Engineer: A proline in a loop of adenylate cyclase sits between two lysine-bearing stretches of the binding site, near hydrophobic residues on the neighboring strands. Our binder is a helical minibinder of 93 residues.

The target sequence: MEIERKFLVNELPQNLDSYPKTRIKQWYITIKPAVRLRERDGVYTFTVKSKGHLVRQEFEMELTQEEFANLFTKVSTHAIDKIRYEISLDNGLTAELDVFLGKHKELNLVEVEFETEEAAHAFTPPAWFGEDVTQEAKYKNNNLALPL

The starting binder: QEEDEEDEEEDEEEEREELKKLFEVLIEVFMIMVKRRAKRNGDDGPDYEYYFEAALEFLEKAYERYENDDDYNDDAAERFIEFFIEFLFFLLR

The two are predicted to dock like this:
């Protein structure tokens, strides 16, 4: 079970290089349902998610390089390529700031994951977060992976 | 009007190919997990091969039914995915 809210970014935080960051490349085998392969700093994963916006069922497992390569033959999308920064928030939450590269170069999105729906609804975003786009299908990664 | 029907037939063929690819991937992931489970249990886990064969037969029959059933729709596919996620979690235990 995944509970997350997603926002546009009003202003990138200063000193991004001081935060933990990872390079993420990901591809989709199917868009609906969302079935994806991801490479994150040399770690390969398989993920399948149910439909939804705020709350979704999710299964994820790590793959060996050979398993990834075999499944990769079924990929149907271009790569989503982004740098993810992990920024601690004051209340023990973590903001995952995604700075997109390549096709979506000027897009920045920030996500926060919650343990409960109540916590998600109660969350007050800091000023550098922009519009809440949790319900906007346009900004889901599987839709961002579609060709123009 | 006849052109709209041709477009709908092409869309249905693309959906069928996408679903076929989905099932092929799900079968492959299932096989990965069964193999990992068998390694963890070692030679003393014969029940795992039985479950492997039963689950593979289930997936193949679901795939054949899905491919041949004109009444199948997106909601049914999503319900199948939710069931499959739960089954994968079961295998993870």
């Amino acid at each position: 079970m995944e509970i997350e809210r997603k926002f546009l970014v009003n202003e990138l935080p200063q000193n991004l290089d001081s935060y933990p960051k990872t390079r993420i490349k990901q591809w989709y085998i199917t868009i609906k349902p969302a079935v994806r392969l991801r490479e994150r700093d040399g770690v390969y994963t398989f993920t399948v998610k149910s439909k939804g916006h705020l709350v979704r069922q999710e299964f994820e497992m790590e793959l060996t390089q050979e398993e990834f390569a075999n499944l990769f033959t079924k990929v149907s999308t271009h790569a989503i390529d982004k740098i993810r920064y992990e920024i601690s928030l004051d209340n023990g939450l973590t903001a995952e700031l995604d700075v997109f590269l390549g096709k979506h170069k000027e897009l920045n999105l920030v996500e926060v994951e919650f343990e409960t729906e109540e916590a998600a609804h109660a969350f007050t975003p800091p000023a550098w977060f922009g519009e809440d786009v949790t319900q906007e299908a346009k900004y889901k990664n599987n839709n961002l992976a579609l060709p123009l | 009007q006849e052109e709209d029907e041709e477009d709908e037939e092409e869309d249905e063929e693309e959906e069928r190919e996408e679903l076929k690819k989905l099932f092929e991937v799900l079968i492959e992931v299932f096989m990965i997990m069964v193999k990992r489970r068998a390694k963890r249990n070692g030679d003393d886990g014969p029940d795992y091969e039985y479950y492997f064969e039963a689950a593979l037969e289930f997936l193949e029959k679901a795939y054949e039914r899905y491919e041949n059933d004109d009444d199948y729709n997106d909601d049914a596919a999503e319900r199948f995915i939710e069931f499959f996620i739960e089954f994968l979690f079961f295998l993870l235990r």

Analyst: That proline is the target's P33, and the binder meets the site with its first and third helices. All structures and binding changes here are computed, with none measured.

Engineer: What does D74Y+L92A do in helix 3?

Analyst: It is predicted to bind better and becomes the current lead. Binder position 74 trades a salt bridge with target K32 for packing, plausibly laying its ring along the lysine's hydrocarbon stem. Position 92 only grazes target F59 with either side chain, and binder E78 gains contact with P33. Either substitution could be responsible.

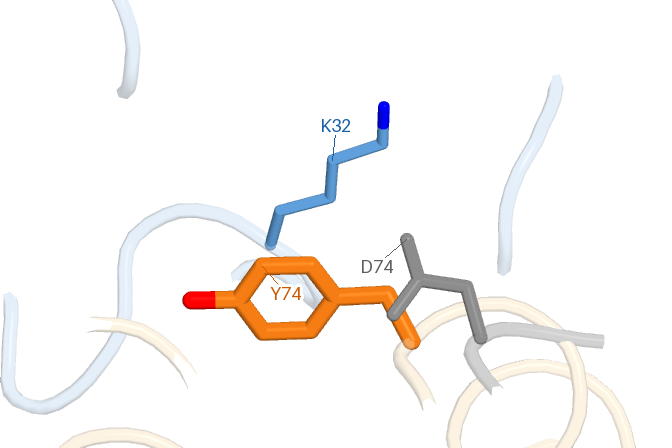
D74Y beside target K32, with the old side chain gray, the new one orange and target residues blue. Only one of the repeated predictions is pictured each time, with dashes for its possible hydrogen bonds; a bond that most other predictions lack is treated as absent in the text.

Engineer: And Y74F+I81V on top of that?

Analyst: Computed binding is essentially unchanged, so the current lead stays. F74 still rests against target K32, suggesting that the tyrosine hydroxyl is dispensable. The shorter V81 keeps target P33 but no longer reaches V48.

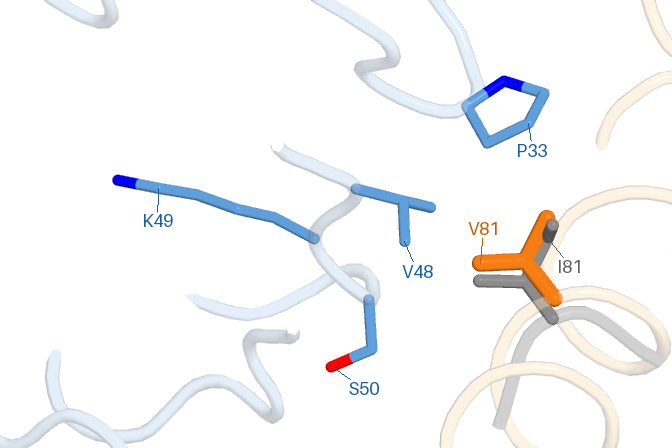
I81V with target P33, V48, K49 and S50.

Engineer: What about E18I+V25A in helix 1?

Analyst: This variant is predicted to stabilize the complex, and it becomes the current lead, keeping D74Y+L92A. Binder E18 only brushes the target, whereas I18 settles against S76. A25 retains the valine's contacts with target I29 and K74. Binder L22 also gains target I29 and V35, so the smaller alanine may let the helix nestle closer, though neither substitution is tested alone.

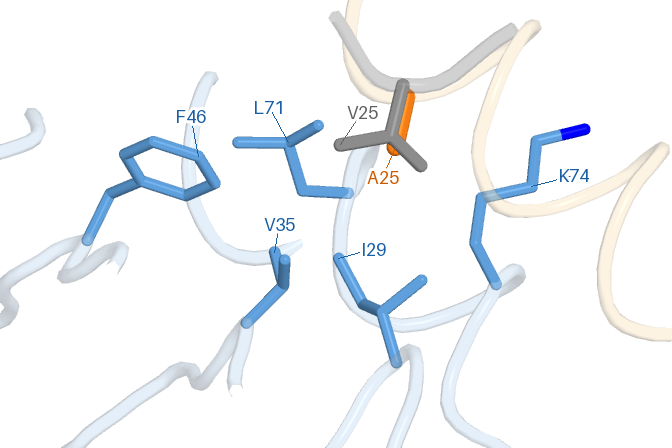
V25A among target I29, V35, F46, L71 and K74.

Engineer: How does K21V+F89K compare?

Analyst: It is a poorer predicted binder than the current lead. Binder K21 lies against target K74, which the short valine hardly reaches. In helix 3, F89 covers target E58 and F59, while lysine merely skims them. Lost packing at either position could explain it.

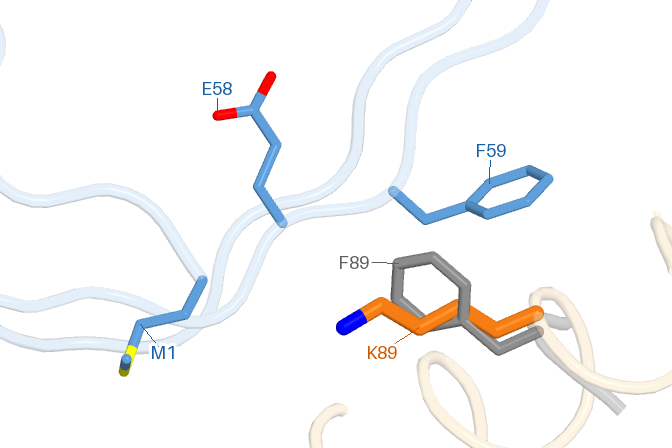
F89K near target M1, E58 and F59.

Engineer: What happens with L19F+I81F?

Analyst: Computed binding goes down sharply. Binder position 19 has no stable target contact before or after. I81 sits against target P33 and V48, but F81 holds neither, and binder L22 slips off target I29 and T30. The ring may be too bulky for that spot.

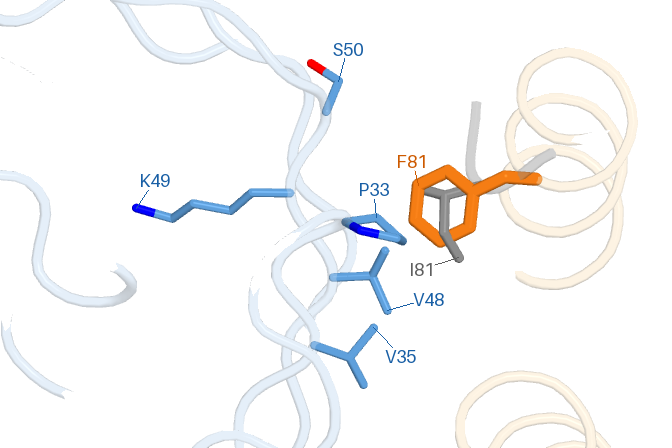
I81F with target P33, V35, V48, K49 and S50.

Engineer: And L22A+F89K?

Analyst: The pair is predicted to destabilize the complex. Binder L22 spans target I29, T30, P33 and V35, whereas alanine keeps only T30 and P33. K89 again makes just glancing contact where the phenylalanine lay. Both substitutions remove hydrophobic surface, a likely cost.

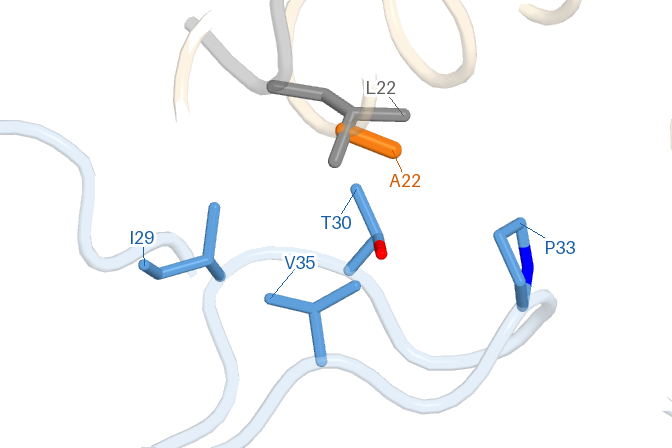
L22A with target I29, T30, P33 and V35.

Engineer: What if F89K comes with M33L?

Analyst: M33L+F89K is inferior by the score. Binder L33 preserves the methionine's contacts with target F59 and M61, while K89 keeps F59 but loses E58. The recurring lysine is the natural suspect, although leucine could fit differently against the same partners.

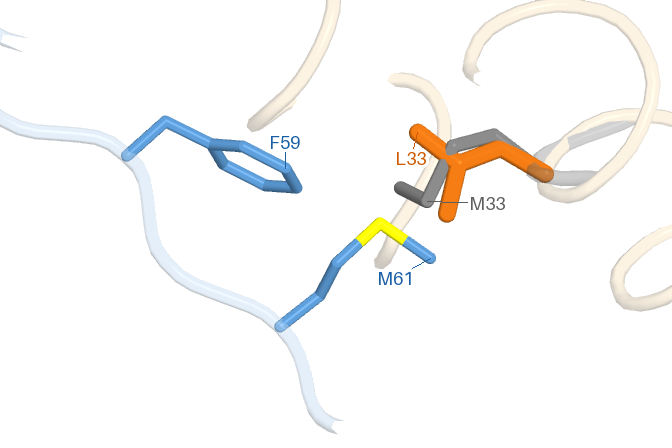
M33L against target F59 and M61.

Engineer: How does A54K+I81F fare?

Analyst: It is predicted to bind much worse. Binder position 54, in helix 2, makes no lasting target contact either way. F81 retains target P33 and V48 this time, so its own contacts don't explain the drop. Elsewhere, binder Y74 loses target K32, perhaps because the ring displaces helix 3.

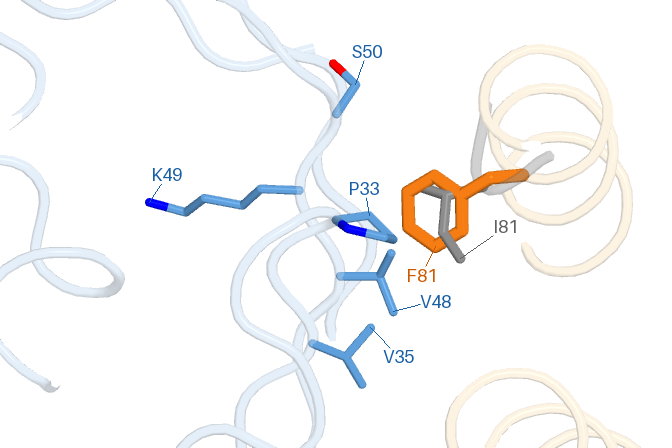
I81F amid target P33, V35, V48, K49 and S50.

Engineer: And M33L+I81F?

Analyst: This is a far poorer predicted binder too. Binder L33 keeps target M61 but lets go of F59. F81 adds target V35 to P33 and V48, while binder L22 loses target I29. Touching more of the target need not mean fitting it better.

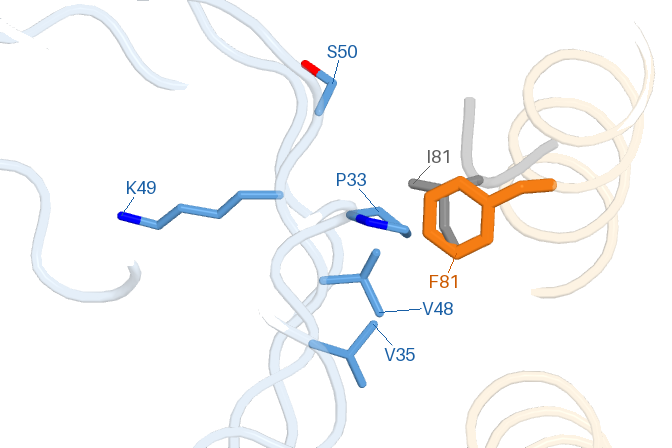
I81F near target P33, V35 and V48.

Engineer: What does I81F+F89K give?

Analyst: Computed binding falls steeply. F81 again reaches target V35, while binder L22 loses both V35 and target I29. K89 keeps target F59 and forms a hydrogen bond to Q57, but gives up E58. I81F now accompanies a large predicted loss with every partner tried, which implicates the ring.

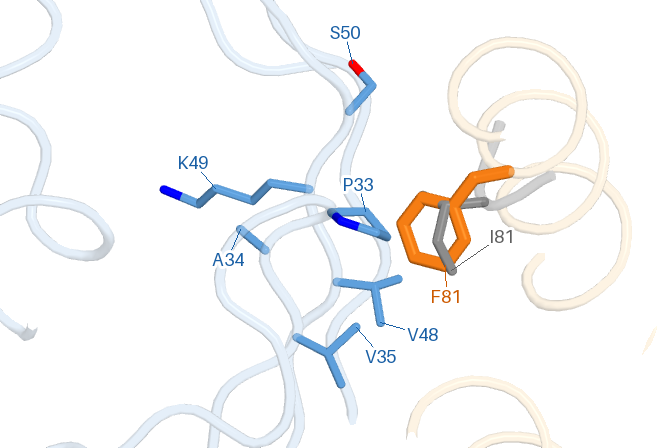
I81F with target P33, A34, V35 and V48.

Engineer: What about E28D+I81L?

Analyst: It is predicted to destabilize the complex greatly. Binder E28 rests against target N70 and L71, and the shorter aspartate exchanges those contacts for a salt bridge with target K74. L81 keeps P33 and V48. Position 81 may prefer the branching near the backbone that isoleucine and valine share, but E28D could equally carry the loss.

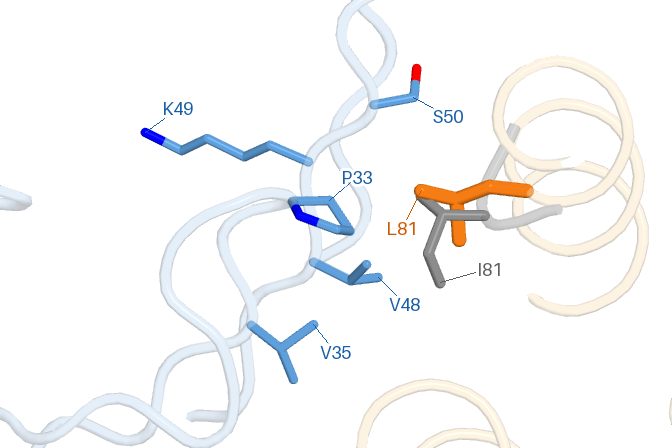
I81L with target P33, V35, V48, K49 and S50.

Engineer: How about L22A+D47I?

Analyst: That variant is far inferior by the score. A22 now only brushes target I29 and T30, leaving P33 and V35, and binder D75 loses its salt bridge with target K32. Position 47, in helix 2, has no consistent target contact with either residue. Losing the leucine probably matters, though D47I might disturb the binder itself.

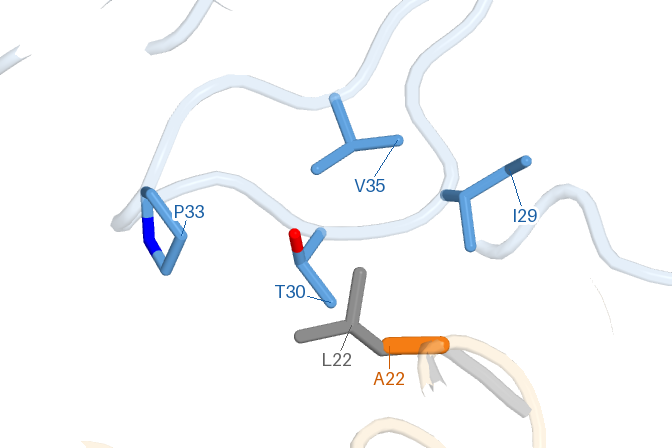
L22A beside target I29, T30, P33 and V35.

Engineer: And E24H+E82F?

Analyst: Computed binding goes down. H24 still touches target K74 but lacks the glutamate's salt bridge, as expected for a mostly neutral side chain. Binder E82 grazes target S50, K51 and Q57, while F82 finds no stable partner. Binder M33 also loses target F59 and M61, so the cause may be spread out.

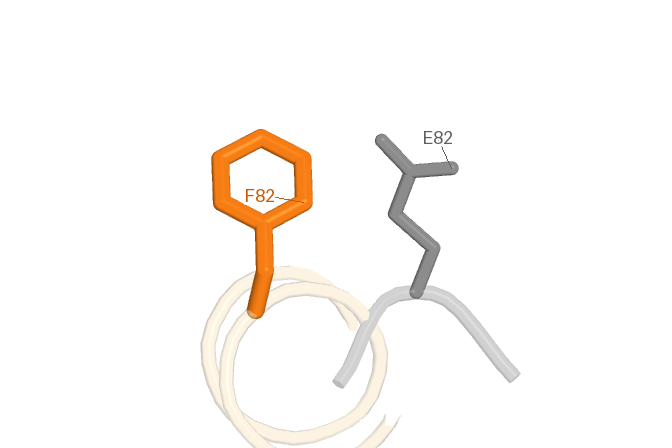
E82F, with the old binder overlaid on the new pose and no target residue near enough to draw.

Engineer: What does L88W+F89L do?

Analyst: It is predicted to bind far worse. Binder L88 touches target F59, and tryptophan extends to F46 and V48 as well. L89 keeps F59 but loses target E58. With binder L22 and A25 also shedding contacts, the large ring may be wedging the binder out of position, though F89L could contribute.

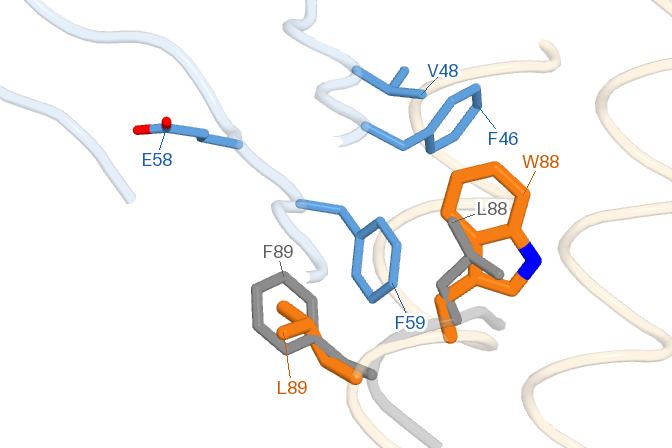
L88W+F89L with target F46, V48, E58 and F59.

Engineer: And Y74Q+E86R?

Analyst: It is a poorer predicted binder. Q74 hardly meets target K32, where tyrosine packs, and binder D75 loses its salt bridge to that lysine. Binder E86 lightly touches target Q57, while arginine holds no contact. This fits a preference for a ring at 74, without isolating it.

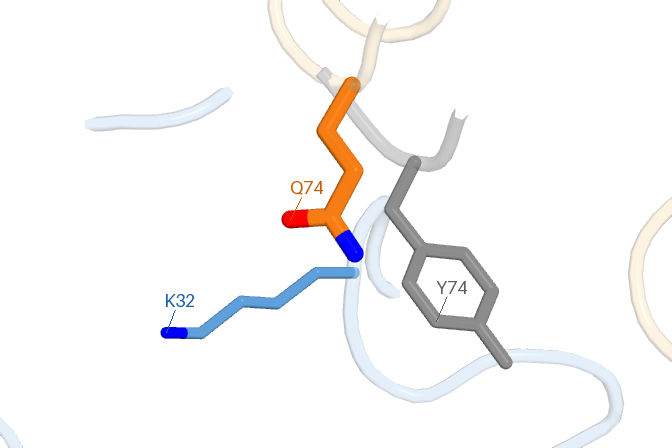
Y74Q beside target K32.

Engineer: Which design is best overall?

Analyst: The one carrying E18I+V25A+D74Y+L92A. It is predicted to bind far better than the start, and its modelled interface is confident.

Its sequence: QEEDEEDEEEDEEEEREILKKLFEALIEVFMIMVKRRAKRNGDDGPDYEYYFEAALEFLEKAYERYENDDDYNYDAAERFIEFFIEFLFFLAR

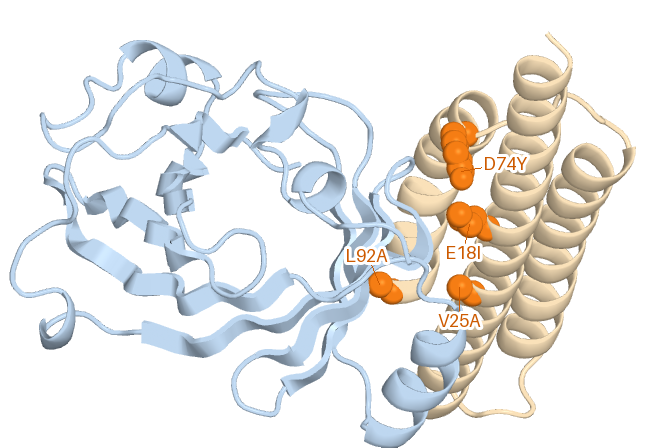
The whole final complex, with the target pale blue, the binder pale orange and side chains that differ from the start as orange spheres.

Engineer: So what does this target want from a binder?

Analyst: The predictions favor closely fitted hydrophobic side chains bordered by charges. On helix 1, they favor isoleucine at 18 against target S76, leucine at 22 across target I29, T30, P33 and V35, and alanine at 25. Binder V29, I32 and M33 cover the patch around target M61, though 29 and 32 are never varied. At the border, binder K21 and E24 meet target K74, binder E28 lies against target N70 and L71, and binder R36 pairs with target E67.

On helix 3, they favor an aromatic ring at 74 with acidic D75 and E78 around target K32, isoleucine or valine at 81 against P33, and L88, F89 and a small A92 around target F59. Binder I85, also unvaried, rests on target V48.

Since the substitutions all come in pairs, each preference is an inference. The clearest thing to avoid is phenylalanine at 81, followed by lysine at 89 and alanine at 22. Leucine at 81, tryptophan at 88 and loss of the glutamate at 24 or 28 are also suspect, even when a new contact appears in exchange.